Interviewer: What is the target, and where does the binder sit?

Designer: It is a helix-turn-helix protein from Bacillota. The binder, an antibody Fv, sits across helices and loops in roughly its first half.

Interviewer: The target sequence is: MSYIALNTKRLIQSKGLKQKRVAEKAGYNPKKFSDMLNGRKLITADDVLPIAEALEVSANDLLKRPNDIVIKSED

The starting antibody is: VH: QVQLVQSGAEVKKPGASVKVSCKAFGYTFTIYDMHWVRQAPGQGLEWVGWIDLMVGLTNYAQKFQGRVTMTRDTSISTAYMELSRLRSDDTAVYYCAREDLKVGPLDIWGQGTMVTVSS VL: DIQMTQSPSSVSASVGDRVTIACRASESIGDELNWYQQRPGKAPQLLIYAASKLQSGVPSRFSGSGSGTDFTLTINSLQPEDFATYYCQQDLIISLTFGGGTKLEIK

Backbone model:
Amino acid sequence: MSYIALNTKRLIQSKGLKQKRVAEKAGYNPKKFSDMLNGRKLITADDVLPIAEALEVSANDLLKRPNDIVIKSED
Amino acid sequence: QVQLVQSGAEVKKPGASVKVSCKAFGYTFTIYDMHWVRQAPGQGLEWVGWIDLMVGLTNYAQKFQGRVTMTRDTSISTAYMELSRLRSDDTAVYYCAREDLKVGPLDIWGQGTMVTVSS
Amino acid sequence: DIQMTQSPSSVSASVGDRVTIACRASESIGDELNWYQQRPGKAPQLLIYAASKLQSGVPSRFSGSGSGTDFTLTINSLQPEDFATYYCQQDLIISLTFGGGTKLEIK
């Protein structure tokens, strides 16, 4: 899973948003966006700014190395 | 063909914990999210929480924070909800329900698991 | 959290009647409103999503309308199998909330 996909999932979760609505705001078909975030489709450099703008974060927030503590859900 | 099958009814004493399982059939488990919803006898539906099945991120209703844990085992397509420090007002049917990420509703529900908390 | 208020809490009607059920959100949710049917002893089943879109396999006598804060479920030509409890539910945000339910009883 790409850093962008994981950081995007974390931001959606922490902001309490619905992934479908983030997809629409960023200009994506919800199915395509789901495939991007789950590694079935590529996320390219051209995707970074639309996603960051939809989440109201910086591009750097999507590109930075993920923190292992945040990706653990309690099993 | 597509279905969610939950574990059987549980009877627990106050202070114990319960872990309910929800196994998915007929679709790719991790492309949908999972919600847990409960219903006390004769009452309405109450949201308990949500889990992202790919990476395991969760959100819980505030009243369950600190008492509920949602997990999954992707190798057997199974989601779990564990509720600790049980009390009598936790007596309810607990449902798992998948979220259709394309359109947003809870389109498939498990059959429900009755959890009874009594002394 | 977004509060969902349903009315009435129960309604009695006869086979063939037209029944309407109201749902109100405490703030605008656009069209992010779903309707579920729960028959006695069964899990809820999705009827309507996005306020007005009929789920696959649901009879056309069911319809939904509204946007913003006020929504309506309509059942035309009530059938015996429609005896159930109906719930509205917002999914604008991840923290889902349901209306209190409307129990439809056949007279």
């Amino acid at each position: 899973m790409s850093y962008i996909a994981l950081n995007t999932k974390r931001l959606i979760q922490s902001k309490g948003l619905k992934q479908k609505r983030v997809a629409e705001k960023a200009g994506y078909n919800p199915k395509k966006f789901s495939d991007m975030l789950n590694g079935r489709k590529l996320i390219t450099a051209d995707d970074v700014l639309p996603i960051a703008e939809a989440l109201e974060v910086s591009a750097n927030d999507l590109l930075k190395r993920p923190n292992d503590i945040v990706i653990k859900s309690e099993d | 063909q597509v279905q969610l099958v939950q574990s059987g009814a549980e009877v627990k004493k106050p202070g114990a914990s319960v872990k309910v399982s929800c196994k998915a059939f007929g679709y790719t488990f991790t492309i949908y999210d999972m919600h847990w919803v409960r219903q006390a006898p004769g009452q309405g539906l109450e949201w308990v929480g949500w889990i992202d099945l790919m990476v395991g991120l969760t959100n819980y209703a505030q009243k369950f924070q600190g008492r509920v844990t949602m997990t999954r085992d992707t190798s057997i397509s199974t989601a779990y909800m564990e509720l600790s420090r049980l009390r009598s007002d936790d007596t309810a049917v607990y449902y798992c329900a998948r979220e259709d990420l394309k359109v947003g509703p809870l389109d498939i529900w498990g059959q429900g698991t009755m959890v009874t908390v009594s002394s | 959290d977004i509060q969902m208020t349903q009315s009435p809490s129960s309604v009695s009607a006869s086979v063939g009647d037209r029944v309407t059920i109201a749902c109100r959100a405490s703030e605008s949710i656009g069209d992010e409103l779903n309707w579920y049917q729960q028959r006695p002893g069964k899990a809820p089943q999705l009827l309507i999503y996005a306020a007005s879109k009929l789920q696959s396999g649901v009879p056309s006598r069911f319809s939904g309308s509204g946007s913003g804060t006020d929504f309506t479920l309509t059942i035309n030509s009530l059938q015996p199998e429609d005896f159930a409890t109906y719930y509205c539910q917002q999914d604008l945000i991840i923290s889902l909330t349901f209306g209190g339910g409307t129990k439809l009883e056949i007279k």

How should I read the comparisons?

Designer: Structures and binding changes alike are computed, not measured in a lab. Each trial is built on and compared with the working design, the best so far. H: and L: mark heavy- and light-chain residues, numbered sequentially along each chain. Unprefixed residues are the target's.

Interviewer: Does H:Thr58Lys do anything to binding at all?

Designer: Yes, it weakens predicted binding, so threonine stays. In CDR-H2, H:Thr58 makes a backbone hydrogen bond to Gln13. Lysine has the same backbone groups, so that contact alone doesn't explain the loss, and the variant cannot be placed reliably on the target.

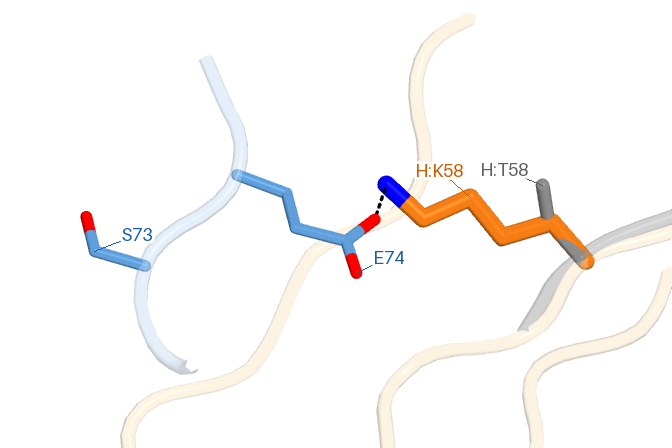
H:Thr58Lys is shown with the old side chain in gray, the new one in orange, and target Ser73 and Glu74 in blue. Each close-up shows one of several predicted models, with close polar atoms joined by dashes; the discussion ignores those that don't recur across predictions.

Interviewer: Would H:Leu57Val with L:Leu92Pro disrupt binding?

Designer: Yes, modelled binding is badly disrupted, and both leucines remain. H:Leu57 rests against Lys9, Arg10 and Gln13, while L:Leu92 in CDR-L3 lies against Arg21. Valine has less reach and proline constrains the backbone, so either could be responsible. The new contacts are uncertain.

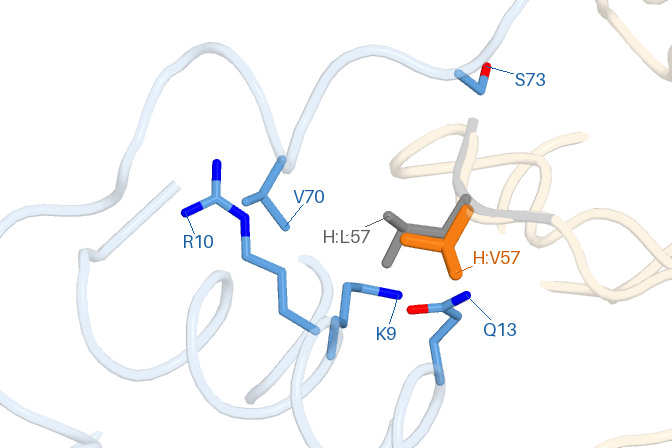
H:Leu57Val is laid onto the earlier design's pose, near target Lys9, Arg10 and Gln13.

Interviewer: Do L:Leu92Tyr and L:Ile94Arg make the antibody stickier?

Designer: No, it is predicted to be far less sticky, and neither is kept. L:Ile94 nestles against Gly16 and Lys18, with a hydrogen bond between its backbone and that of Gly16. No dependable pose emerges, but arginine may be repelled by Lys18, or tyrosine may fit poorly where leucine meets Arg21.

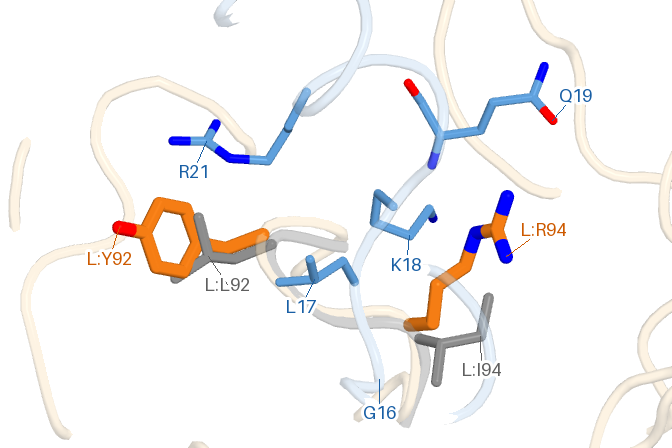
L:Leu92Tyr and L:Ile94Arg are overlaid on the earlier design's pose, with target Gly16, Lys18 and Arg21.

Interviewer: Is H:Glu99Asp predicted to strengthen or weaken binding?

Designer: To weaken it greatly, so glutamate stays. H:Glu99 in CDR-H3 lies against Lys18 and forms a salt bridge with it. Aspartate keeps the charge but is one carbon shorter. The variant's placement is unclear, though the result suggests that reach matters here.

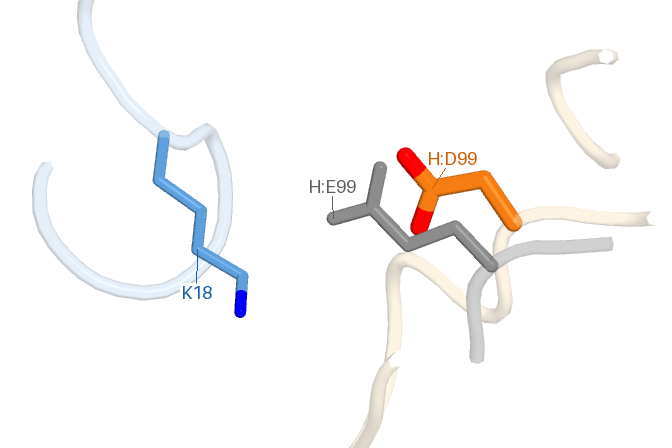
H:Glu99Asp is shown beside target Lys18.

Interviewer: Does H:Trp50Asn strengthen the antibody's hold?

Designer: No, the computed hold gets much weaker, and the mutation is dropped. H:Trp50 in CDR-H2 presses against Gln13. Small, polar asparagine probably cannot replace that broad aromatic surface, although there is no trustworthy pose to confirm it.

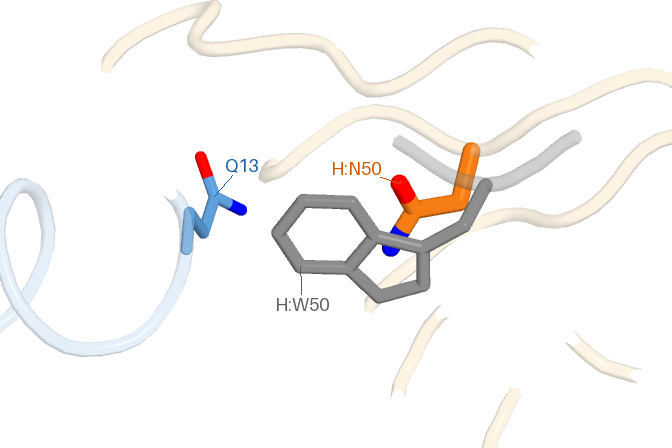
H:Trp50Asn is shown beside target Gln13.

Interviewer: Can a variant with H:Trp50Leu and L:Leu96Ile out-bind the working design?

Designer: No, it falls short in the prediction and is set aside. It removes the ring that meets Gln13 and reshapes L:Leu96, which only grazes Lys18. Hydrophobicity alone may not substitute for tryptophan, but the new geometry is unresolved and the mutations' effects cannot be separated.

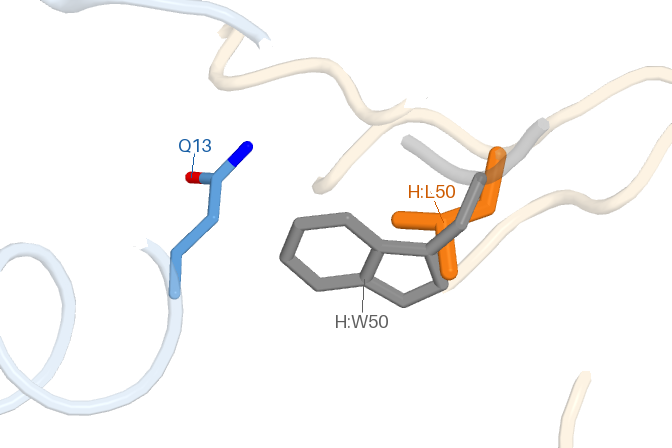
H:Trp50Leu appears with target Gln13.

Interviewer: Does H:Glu99Tyr have any effect on binding?

Designer: Yes, predicted binding drops sharply, so glutamate stays again. Tyrosine has length but no negative charge for the salt bridge to Lys18, and where it settles is uncertain. Together with the aspartate result, this suggests the position needs both charge and reach.

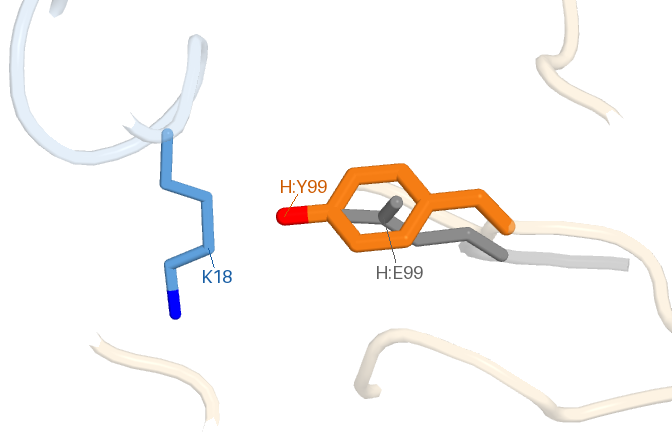
H:Glu99Tyr appears with target Lys18.

Interviewer: Would H:Lys102Glu disrupt binding?

Designer: No, it greatly enhances predicted binding and enters the working design. The original CDR-H3 lysine lies against Lys31, putting positive charges together. Glutamate only brushes Lys20 and Pro30, so the gain plausibly comes from relieving repulsion on a basic surface. Elsewhere, L:Asp91 gains a salt bridge to Lys18, while H:Val103 loses its backbone hydrogen bond to Lys20.

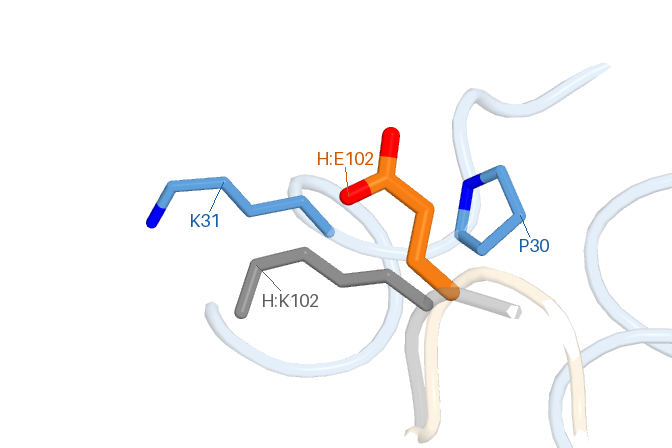
H:Lys102Glu is shown with target Pro30 and Lys31.

Interviewer: Does H:Asn59Val make the binder stickier?

Designer: No, it is modelled as less sticky, so asparagine remains. H:Asn59 in CDR-H2 hydrogen-bonds to the backbone of Gln13. Valine's side chain cannot do that and hardly reaches Gln13. The L:Asp91 salt bridge and L:Ile94 packing at Lys18 also go, and new contacts with Leu17, Lys20 and Lys31 apparently don't compensate.

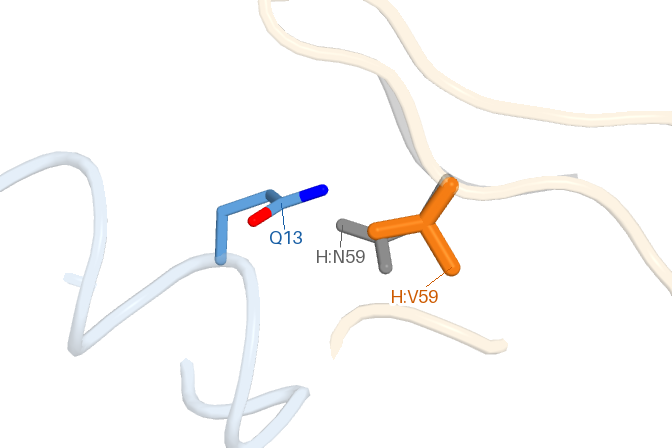
H:Asn59Val is shown next to target Gln13.

Interviewer: Is H:Asp52Glu with H:Leu57Ile expected to strengthen or weaken binding?

Designer: It is expected to weaken it severely, and neither is carried forward. Glutamate preserves aspartate's salt bridge to Lys9, and isoleucine still meets Lys9, Arg10 and Gln13. But their surroundings shift: despite some added contacts, H:Asn59 loses its bond to Gln13, H:Val55 leaves Lys9, and L:Asp91 loses its bridge to Lys18. Extra length or different branching may disturb the wider fit.

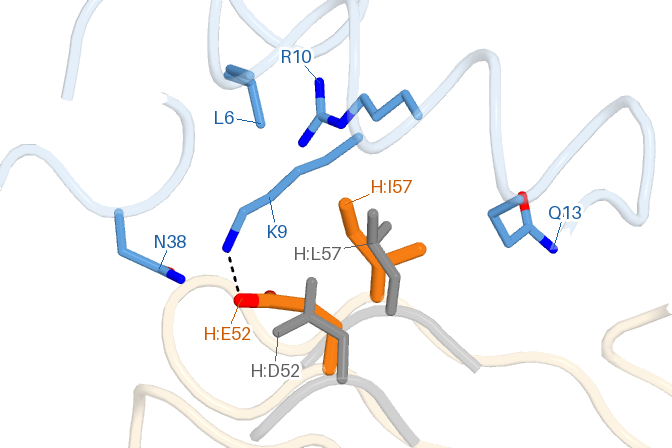
H:Asp52Glu and H:Leu57Ile are shown among target residues including Lys9, Arg10 and Gln13.

Interviewer: Does H:Val103Thr strengthen how the binder holds on?

Designer: Yes, it strengthens predicted binding and joins the working design. Both residues make only glancing contact with Lys20, so the contacts don't explain the gain. Threonine is close to valine in shape, and its hydroxyl may better suit these polar surroundings.

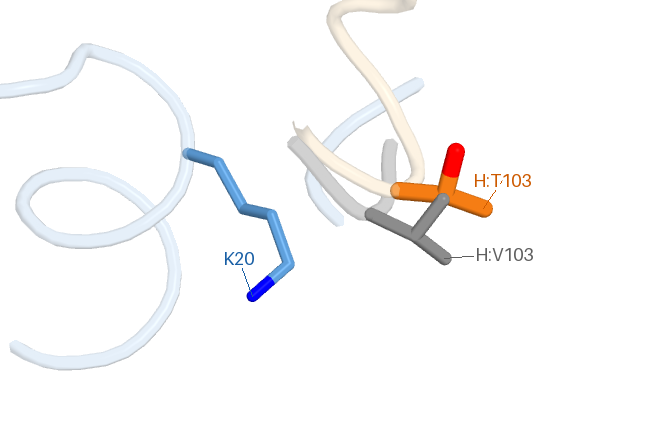
H:Val103Thr is shown next to target Lys20.

Interviewer: Can the variant with H:Ile31Val and L:Gly30Glu out-bind the working design?

Designer: Yes, the prediction says it can, and both are kept. In CDR-L1, glycine has no steady target contact, whereas glutamate forms a salt bridge with Arg21. In CDR-H1, isoleucine rests on Arg40, while the smaller valine just skims Ser34 and Arg40. The new bridge is a plausible contributor, but neither mutation is tested alone.

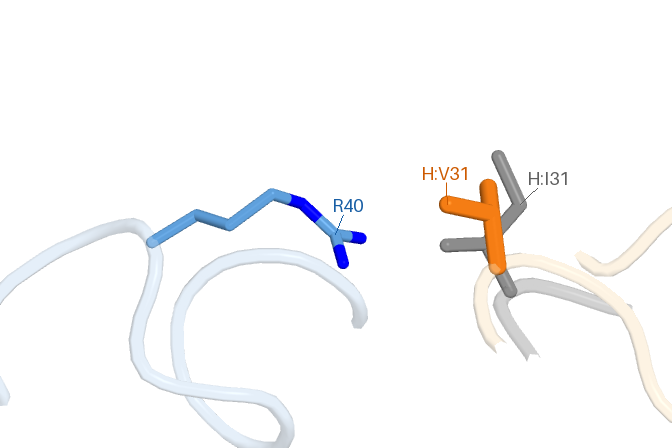
H:Ile31Val appears with target Arg40.

Interviewer: Do H:Thr58Gln and H:Thr103Asp change binding at all?

Designer: Yes, computed binding is far weaker, so both threonines stay. Glutamine retains the backbone hydrogen bond to Gln13, and aspartate turns a faint contact with Lys20 into a backbone hydrogen bond. However, L:Asp91 loses its own backbone hydrogen bond to Lys18. That may be a poor trade, and either mutation could cause it.

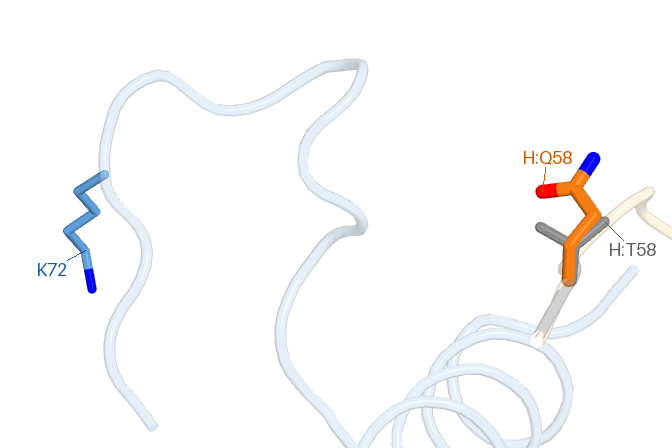
H:Thr58Gln appears with target Lys72.

Interviewer: Would H:Gly104Lys disrupt binding?

Designer: Yes, predicted binding is heavily disrupted, and glycine remains. H:Gly104 in CDR-H3 makes a backbone hydrogen bond to Lys18. Lysine instead lies against Lys18 and Lys20, bringing its positive charge near Arg21. L:Asp91 also loses its backbone bond to Lys18, and L:Glu32 its packing against Arg21. Crowding and repulsion are likely causes.

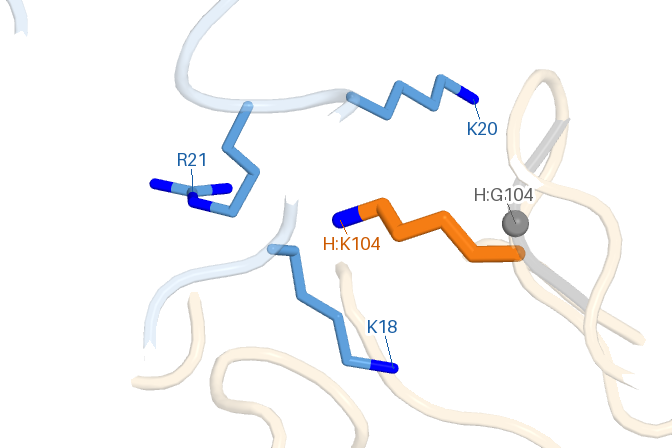
H:Gly104Lys is shown with target Lys18, Lys20 and Arg21.

Interviewer: Does L:Glu32Gln make the antibody stickier?

Designer: No, it is predicted to be about equally sticky, so the working design stands. This CDR-L1 glutamate forms salt bridges with Lys20 and Arg21 but sits near the like-charged Glu24. Glutamine hydrogen-bonds to Lys20 and still rests against Arg21. Lost attraction and relieved repulsion may roughly cancel.

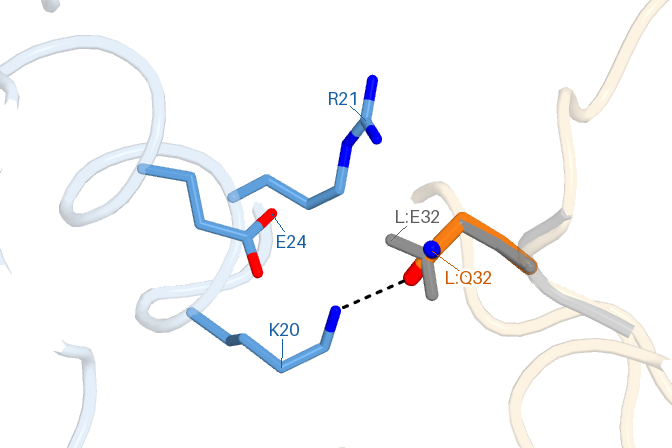
L:Glu32Gln is shown with target Lys20, Arg21 and Glu24.

Interviewer: Which design comes out best overall?

Designer: The one carrying H:Ile31Val, H:Lys102Glu, H:Val103Thr and L:Gly30Glu. Its predicted binding is far better than the starting antibody's, and its interface is modelled with confidence. Its sequence is: VH: QVQLVQSGAEVKKPGASVKVSCKAFGYTFTVYDMHWVRQAPGQGLEWVGWIDLMVGLTNYAQKFQGRVTMTRDTSISTAYMELSRLRSDDTAVYYCAREDLETGPLDIWGQGTMVTVSS VL: DIQMTQSPSSVSASVGDRVTIACRASESIEDELNWYQQRPGKAPQLLIYAASKLQSGVPSRFSGSGSGTDFTLTINSLQPEDFATYYCQQDLIISLTFGGGTKLEIK

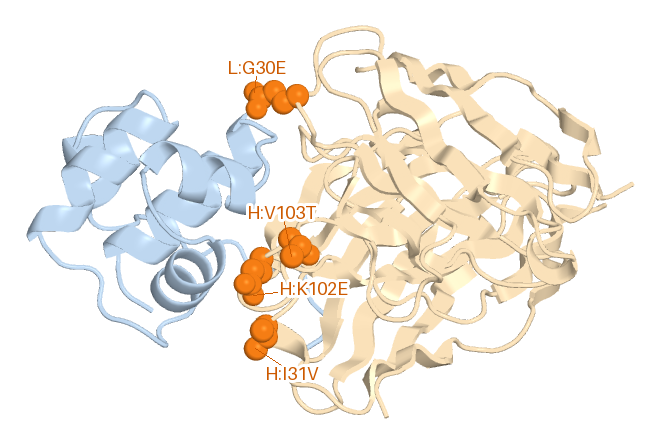
The whole final complex has the target in pale blue and the binder in pale orange, with side chains that differ from the start as orange spheres.

Interviewer: So what does this target want from a binder?

Designer: The predictions favor well-placed acidic side chains facing its lysines and arginines: H:Glu99 and L:Asp91 at Lys18, H:Asp52 at Lys9, L:Glu30 at Arg21, and H:Glu102 near Lys31. Lys18 looks central, since several poorer variants lose a bond between it and L:Asp91. At L:Glu32, neutral glutamine serves about as well.

Around Gln13, they favor the large ring of H:Trp50, the hydrogen-bonding amide of H:Asn59, and keeping H:Thr58. CDR-H3 does best with small, polar H:Thr103 and compact H:Gly104. H:Leu57, L:Leu92 and L:Ile94 supply hydrophobic packing, though they are only changed in paired mutations.

The predictions argue against adding positive charge near Lys18, Arg21 or Lys31, and against shortening or neutralizing H:Glu99. Even conservative swaps call for care, because a residue can keep its own contacts while bonds elsewhere in the interface are lost.